Student: The target is a DUF3293 domain-containing protein from Vibrio, and the site spans several strands with neighbouring loops and a helical edge.

Its sequence is: MNIDSQLWAAYSDPYFRFSDEYSCDSFAIITAWNPSSHLLPKDENKRKNQQLSQEINHNYSVEVLVGDKTFSWVEESFAVEMSESHAIWLARKFGQNAIYFVEGEMLYLISCLEDNTKLALGDWRIRCR

The starting antibody Fv is: VH: QVQLQESGPGLVKPSETLSLTCTVSGFPLRYKSMHWVRQAPGKGLEWLGVIDNLRKPYYNTPFTSRLTISVDTSKNQFSLKLSSVTAADTAVYYCARFDFMTLAHWGQGTLVTVSS VL: EIVLTQSPDFQSVTPKEKVTITCRASQSVEIFLHWYQQKPDQSPKLLIKHVSSLESGIPSRFSGSGSGTDFTLTINSLEAEDAATYYCQQLDKGLITFGQGTKLEIK

Backbone model:
């Protein structure tokens, strides 16, 4: 199953706002909001993210907003020190179609579906606001 | 459910050090930031500082020489010390927790009066 | 440092009226502007985050708008329980500032 091309295009131009300074060589950005890219009520998204937060509460993590350039849309997410494979597994548990992963300077968009797509998006820091 | 509870002395003498503790429950403190805010009687909210997710403190500029914020994660406690207090430091002191860049969770506050 | 200036400082209001409170930032804060309500002898309570997103459990009579430097909190059809002091807040590079507050009292 492949991710819809319009969704993939939107995912390919992310911007980030971190709640705290984050210093980590390798990390994932994951959320439990809007499983399968279906909009949910705010309180349901909050509850799903609380569940995700419990799964990662021993990991080095910070809260981050992921959105478009103007943050006209936004998802409340977590930057988490975690291996790529663990991050994909965890995102799938929460019904997510894709995650972001940072290795060194490079930001990747990674499909959590069976298509195994991984797209390099350049330096993650130029997308931080 | 997140809960925050401030505790400390109600009265502090001028020139002494004000010490407060915020006890937290409903979530582990590891990699979480916590804020201190105060409010002088009849006045607005004044942000004092934060201890970040890596236990590094940041203070509002007027307080950098007098303020110490610390955390003990084994006790789920945040602490504030403010040295060399004057009557101007009389206020209700709040601890508060971020939820994605907003102060969504506040303690009930504790009044500290600085008086001879 | 970003300064937030609210207007008015104080307003005496009648139930059922529409009330508007403004917050102006000295520099752009984009959409990272939030509103709090504080009733007498209570802790502040988050009302609206990111300009216009109502916090869970907040009545729909509250709304927010604006961007950049100019922001508005609106209460449609004020209720007696809305008598409180309202604060705007921003976060920039780890520094939090609050507006000076707007006190609403019921006539």
């Amino acid at each position: 199953m492949n991710i819809d091309s319009q969704l993939w295009a939107a995912y390919s131009d992310p911007y980030f706002r971190f709640s705290d300074e984050y210093s980590c060589d390798s990390f994932a950005i994951i959320t439990a909001w809007n499983p399968s890219s279906h909009l949910l009520p705010k309180d349901e998204n909050k509850r799903k993210n609380q569940q995700l937060s419990q799964e990662i509460n021993h990991n080095y993590s910070v809260e981050v907003l992921v959105g478009d350039k103007t943050f006209s849309w936004v998802e409340e997410s977590f930057a988490v020190e975690m291996s790529e494979s663990h991050a994909i597994w965890l995102a799938r548990k929460f019904g997510q179609n894709a995650i972001y992963f940072v290795e060194g300077e490079m930001l990747y968009l990674i499909s959590c579906l069976e298509d195994n797509t991984k797209l390099a998006l350049g330096d993650w820091r130029i997308r931080c606001r | 459910q997140v809960q925050l509870q401030e505790s400390g002395p109600g009265l502090v003498k001028p020139s002494e050090t004000l010490s407060l503790t915020c006890t937290v429950s409903g979530f582990p403190l590891r990699y979480k930031s916590m804020h201190w805010v105060r409010q002088a009687p009849g006045k607005g909210l004044e942000w004092l500082g934060v201890i970040d997710n890596l236990r590094k403190p940041y203070y509002n500029t007027p307080f950098t020489s007098r303020l110490t914020i610390s955390v003990d994660t084994s006790k789920n406690q945040f602490s504030l010390k403010l040295s060399s207090v004057t009557a101007a430091d009389t206020a209700v002191y709040y601890c508060a927790r971020f939820d994605f860049m907003t102060l969504a969770h506040w303690g009930q506050g504790t009044l500290v009066t600085v008086s001879s | 440092e970003i300064v937030l200036t609210q207007s008015p400082d104080f307003q005496s209001v009648t139930p059922k009226e529409k009330v508007t409170i403004t917050c102006r930032a000295s520099q752009s804060v984009e959409i990272f502007l939030h509103w709090y309500q504080q009733k007498p002898d209570q802790s502040p309570k988050l009302l609206i985050k990111h300009v216009s997103s109502l916090e869970s459990g907040i009545p729909s009579r509250f709304s927010g708008s604006g961007s950049g430097t100019d922001f508005t909190l609106t209460i449609n059809s004020l209720e007696a329980e809305d008598a409180a002091t309202y604060y705007c807040q921003q976060l920039d590079k780890g520094l939090i500032t609050f507006g000076q507050g707007t006190k609403l009292e019921i006539k």

How should I read the variants?

Tutor: Both the structures and the binding outcomes are computed, not measured. Numbering is sequential along each chain. Antibody residues are marked VH or VL, and unmarked residues are the target's.

Student: What does VH M101F + VL L91K do?

Tutor: VH Met101 lies against Arg17, Phe18, Ser19 and Leu65, while VL Leu91 hydrogen-bonds through its backbone to Arg17. Predicted affinity rises, and both edits are kept. The phenylalanine meets the same residues, perhaps filling the space better. The lysine bonds to Ser19's backbone and forms a salt bridge with Asp20. Either could explain the gain.

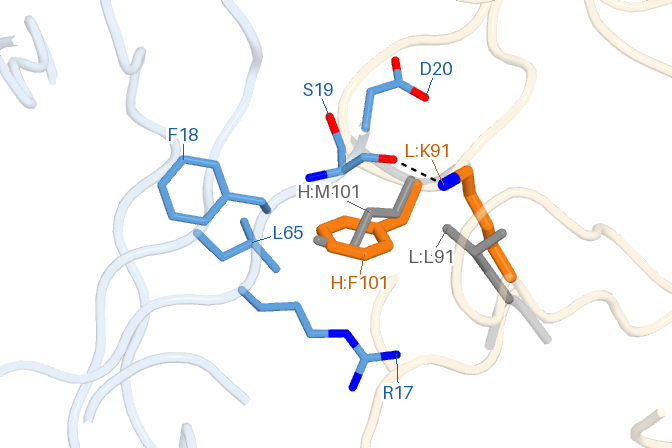
VH M101F + VL L91K, old side chains gray and new orange, with target Arg17, Phe18, Ser19, Asp20 and Leu65 blue. Here and below, any dashes link polar atoms that lie close in one sampled model; the description keeps to bonds found in a majority of the models.

Student: And VH F100S + VL F32W?

Tutor: VH Phe100 nestles among Glu63, Val64, Glu76, Ser77 and Phe78; VL Phe32 touches Arg17, Leu65 and Phe71. The pair is predicted to be severely damaging. The antibody cannot be placed reliably, so I can only infer that serine leaves those strands uncovered or tryptophan crowds its neighbours.

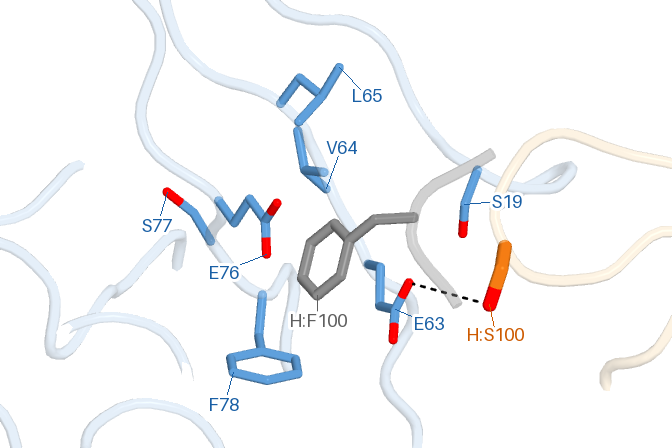
VH F100S beside Glu63, Val64, Glu76, Ser77 and Phe78.

Student: What about VH L54Q + VL F32L?

Tutor: VH Leu54 contacts Glu21 and Tyr60, and VL Phe32 is as before. Predicted affinity hardly moves, so neither edit stays. Glutamine hydrogen-bonds to Tyr60 and Glu21's backbone, while the new leucine reaches only Arg17. Gains and losses may cancel.

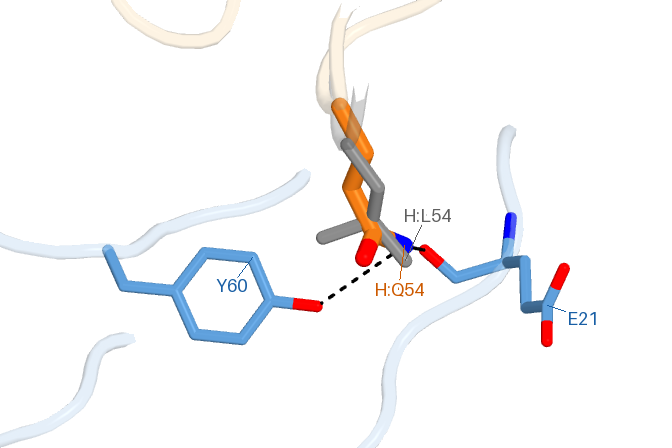
VH L54Q with Glu21 and Tyr60.

Student: How does VL E30A + VL E55D fare?

Tutor: VL Glu30 pairs with Arg17, and VL Glu55 grazes Lys46. This variant is predicted to be tolerated, without replacing the best design so far. Alanine gives up a salt bridge while aspartate makes one with Lys46, possibly an even trade.

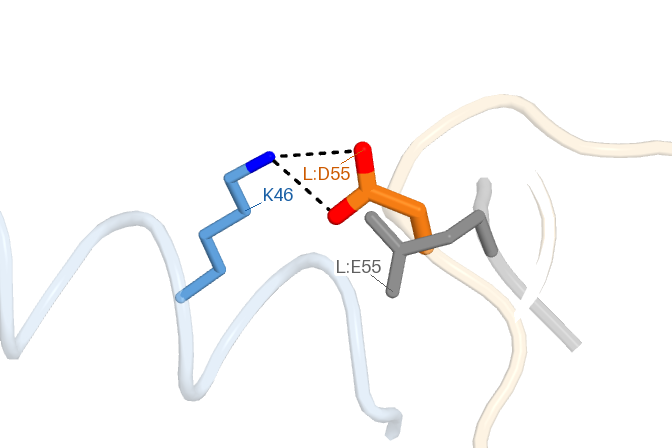
VL E55D with Lys46.

Student: And VH P28Y + VL I31L?

Tutor: VH Pro28 rests on Asn57, and VL Ile31 on Phe71. Expected binding is about the same, and neither is adopted. Tyrosine adds His58, but leucine only brushes Thr70 and VL Phe32 loses Leu65 and Phe71, which may offset the addition.

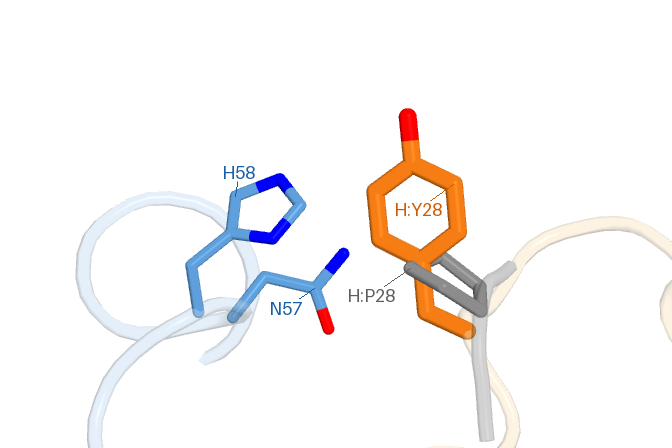
VH P28Y near Asn57 and His58.

Student: What happens with VH S33Y + VL H50Q?

Tutor: VH Ser33 hydrogen-bonds to Asp20, and VL His50 leans on Leu65. Predicted affinity falls sharply, with no dependable bound arrangement. Tyrosine may be too bulky for serine's space, or glutamine may cover Leu65 poorly.

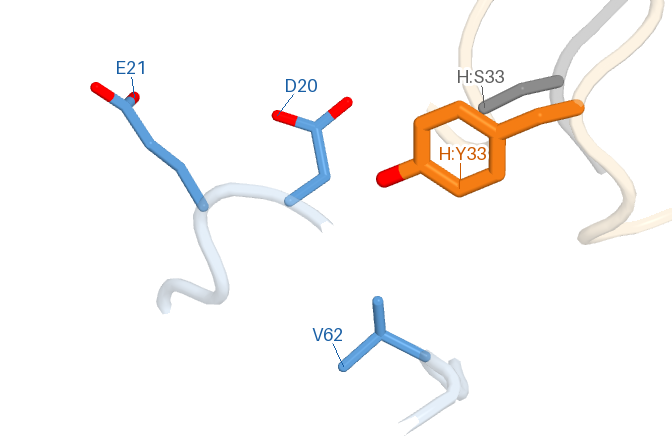
VH S33Y near Asp20, Glu21 and Val62.

Student: And VH Y31N + VH F100L?

Tutor: VH Tyr31 lies against Asn59 and Tyr60, and VH Phe100 against the strands around Val64 and Phe78. These edits are expected to hurt badly. No trustworthy complex emerges, but the smaller side chains probably cannot replace the broad surfaces of aromatic rings.

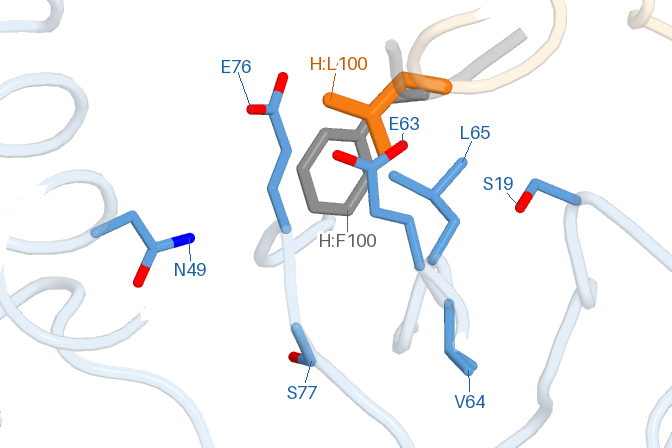
VH F100L among Glu63, Val64, Leu65, Glu76 and Ser77.

Student: What of VH D52N + VH F98H?

Tutor: VH Asp52 has no stable contact, and VH Phe98 touches Ser19. The pair is predicted to be advantageous and carries forward. Histidine still touches Ser19, asparagine skims Asp20 and Glu21, and VH Lys56 gains a salt bridge to Glu21, though VL Lys91 loses its own to Asp20. Removing negative charge beside this acidic loop plausibly contributes.

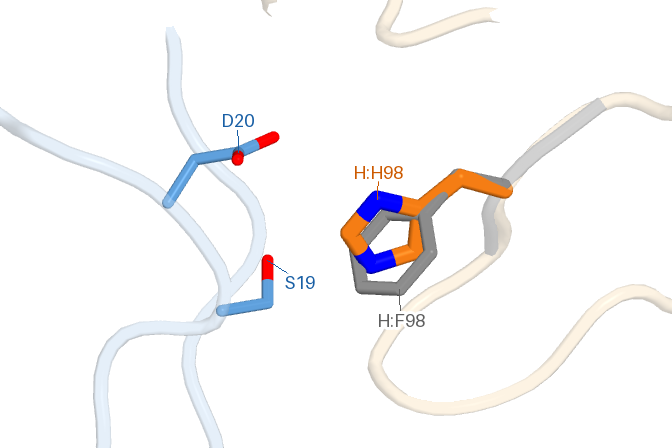
VH F98H beside Ser19 and Asp20.

Student: How about VH D99F + VL F32W?

Tutor: VH Asp99 sits near the like-charged Glu63; VL Phe32 covers Arg17, Leu65 and Phe71. Predicted affinity rises, making this the best design so far. VH Phe99 settles against Glu63 and Phe78, probably replacing repulsion with packing. Tryptophan retains the old ring's partners, which suggests that VH F100S was the problem in its earlier pairing.

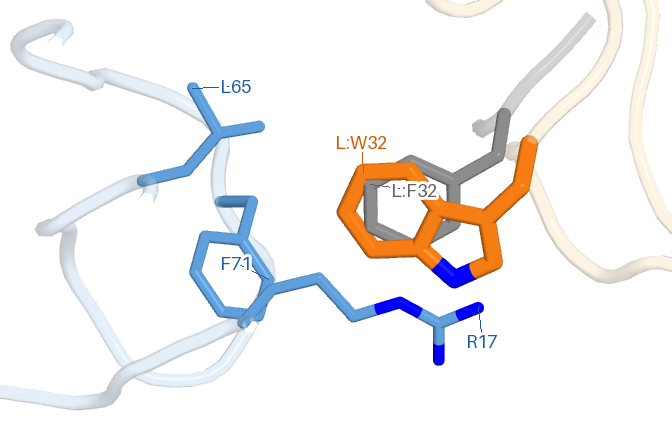
VL F32W with Arg17, Leu65 and Phe71.

Student: And VH H98R + VL W32G?

Tutor: VH His98 hydrogen-bonds to Ser19 and Asp20, and VL Trp32 has the contacts just described. The combination is expected to help, and both edits stay. Arginine bonds to Ser19's side chain and backbone and forms a salt bridge with Asp20. Glycine scarcely reaches Arg17, although VL Ile31 regains contact with Phe71. The charge pairing may outweigh the lost ring.

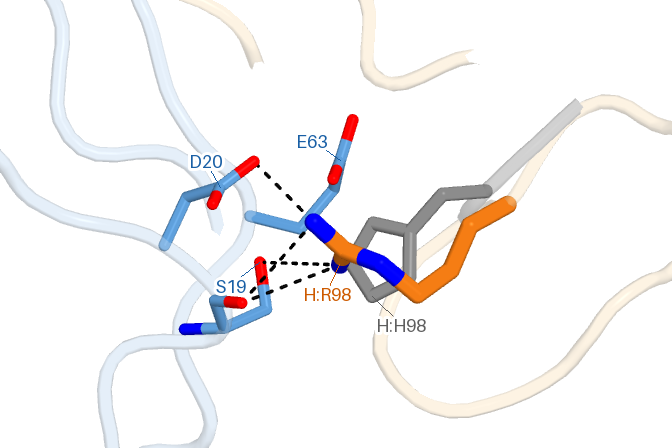
VH H98R with Ser19, Asp20 and Glu63.

Student: What does VH F101Y + VL S53R do?

Tutor: VH Phe101 fits against Arg17, Phe18, Ser19 and Leu65; VL Ser53 hydrogen-bonds to Lys42. Predicted affinity falls steeply. Tyrosine bonds to the backbones of Arg17 and Phe18, but VH Arg98 and VH Phe100 lose backbone hydrogen bonds, and the new arginine leaves Lys42. The hydroxyl may displace CDR-H3, or Lys42 may repel the added positive charge.

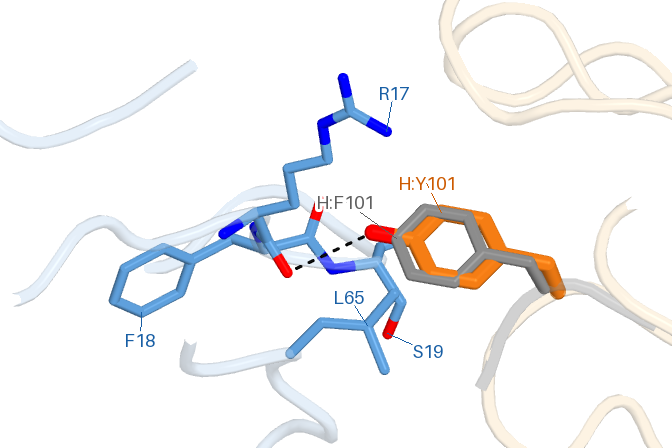
VH F101Y beside Arg17, Phe18, Ser19 and Leu65.

Student: And VH P28Q + VH Y31M?

Tutor: VH Pro28 now contacts Asn57 and His58, and VH Tyr31 contacts Asn59 and Tyr60. This variant is expected to hurt. Glutamine makes only glancing contact, methionine keeps just Tyr60, and VH Phe100 loses its backbone bond to Glu63. Flexible side chains may fit this loop less snugly than rings.

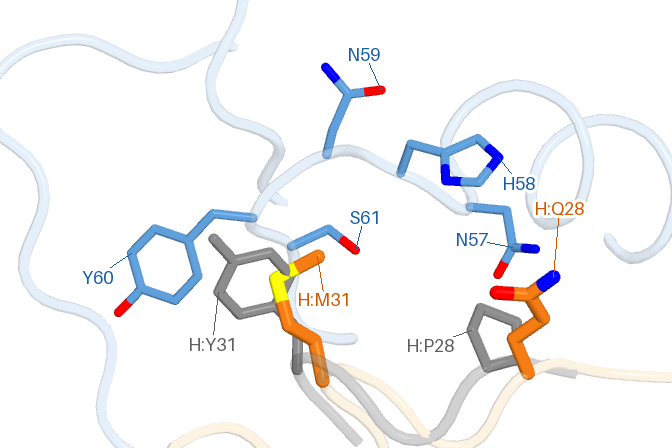
VH P28Q + VH Y31M along Asn57, His58, Asn59 and Tyr60.

Student: What about VH N52D + VL I31L?

Tutor: VH Asn52 skims Asp20 and Glu21, and VL Ile31 touches Phe71. Predicted affinity holds level, so neither is kept. Aspartate grazes Asp20, and leucine Thr70. Restoring the acid apparently costs little here, which casts doubt on charge removal as the explanation for the gain with VH D52N + VH F98H.

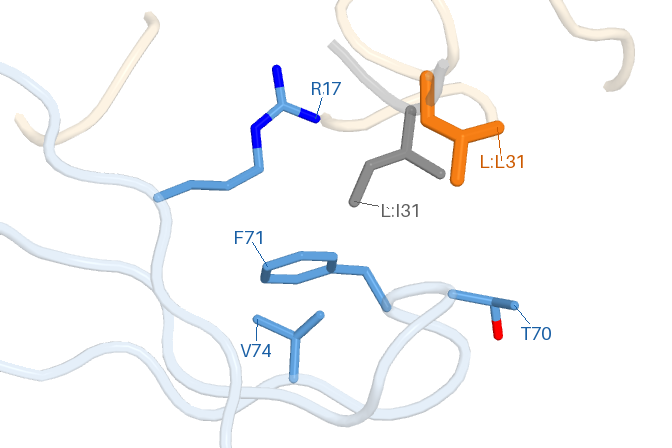
VL I31L near Thr70 and Phe71.

Student: And VH N53H + VH L54R?

Tutor: VH Asn53 touches Asp20 and bonds to Glu21's backbone; VH Leu54 rests on Tyr60. The pair is predicted to be tolerated, with no advantage, and is not adopted. Histidine adds a hydrogen bond to Asp20 and contact with Val62, while arginine bonds to Tyr60. These polar bonds may merely repay the cost of displacing water.

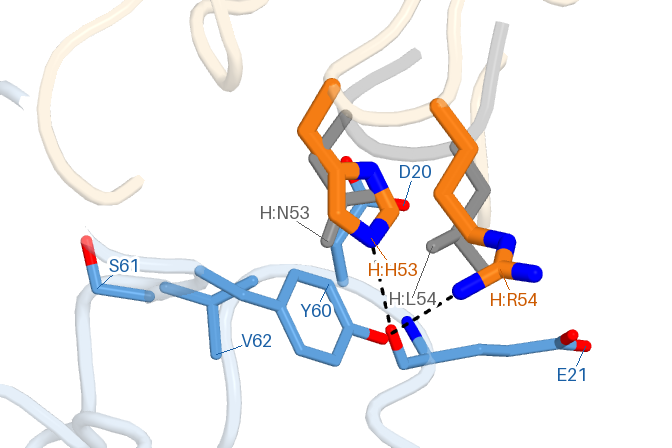
VH N53H + VH L54R with Asp20, Glu21, Tyr60 and Val62.

Student: Which design is best overall?

Tutor: The one carrying VH D52N + VH F98R + VH D99F + VH M101F + VL F32G + VL L91K, whose predicted binding is far better than the start's.

Its sequence is: VH: QVQLQESGPGLVKPSETLSLTCTVSGFPLRYKSMHWVRQAPGKGLEWLGVINNLRKPYYNTPFTSRLTISVDTSKNQFSLKLSSVTAADTAVYYCARRFFFTLAHWGQGTLVTVSS VL: EIVLTQSPDFQSVTPKEKVTITCRASQSVEIGLHWYQQKPDQSPKLLIKHVSSLESGIPSRFSGSGSGTDFTLTINSLEAEDAATYYCQQKDKGLITFGQGTKLEIK

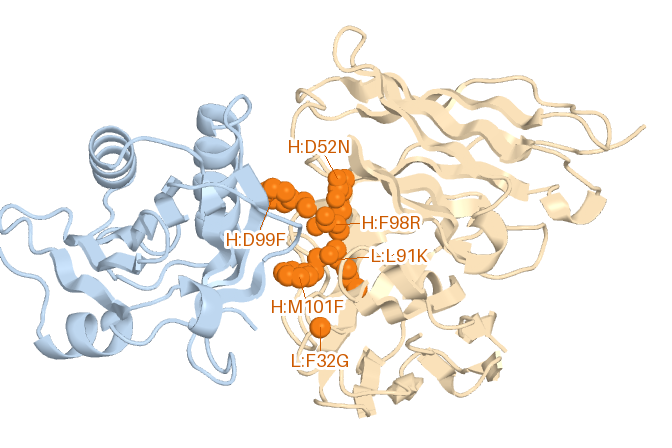
The final complex, target pale blue and antibody pale orange, with side chains that differ from the start as orange spheres.

Student: So what does this target want?

Tutor: Edits came in pairs, so individual roles are inferred. The predictions favor phenylalanines at VH 99, 100 and 101 covering the strands, and arginine at VH 98 with lysine at VL 91 addressing Ser19 and Asp20. They favor keeping VH Pro28 and VH Tyr31 against the loop from Asn57 to Tyr60, VL His50 on Leu65, and small serines at VH 33 and VL 53. VL 32 and VH 52 to 54 accept more variety. They disfavor shrinking VH Phe100, adding a hydroxyl to VH Phe101, or placing like charges beside Glu63 or Lys42.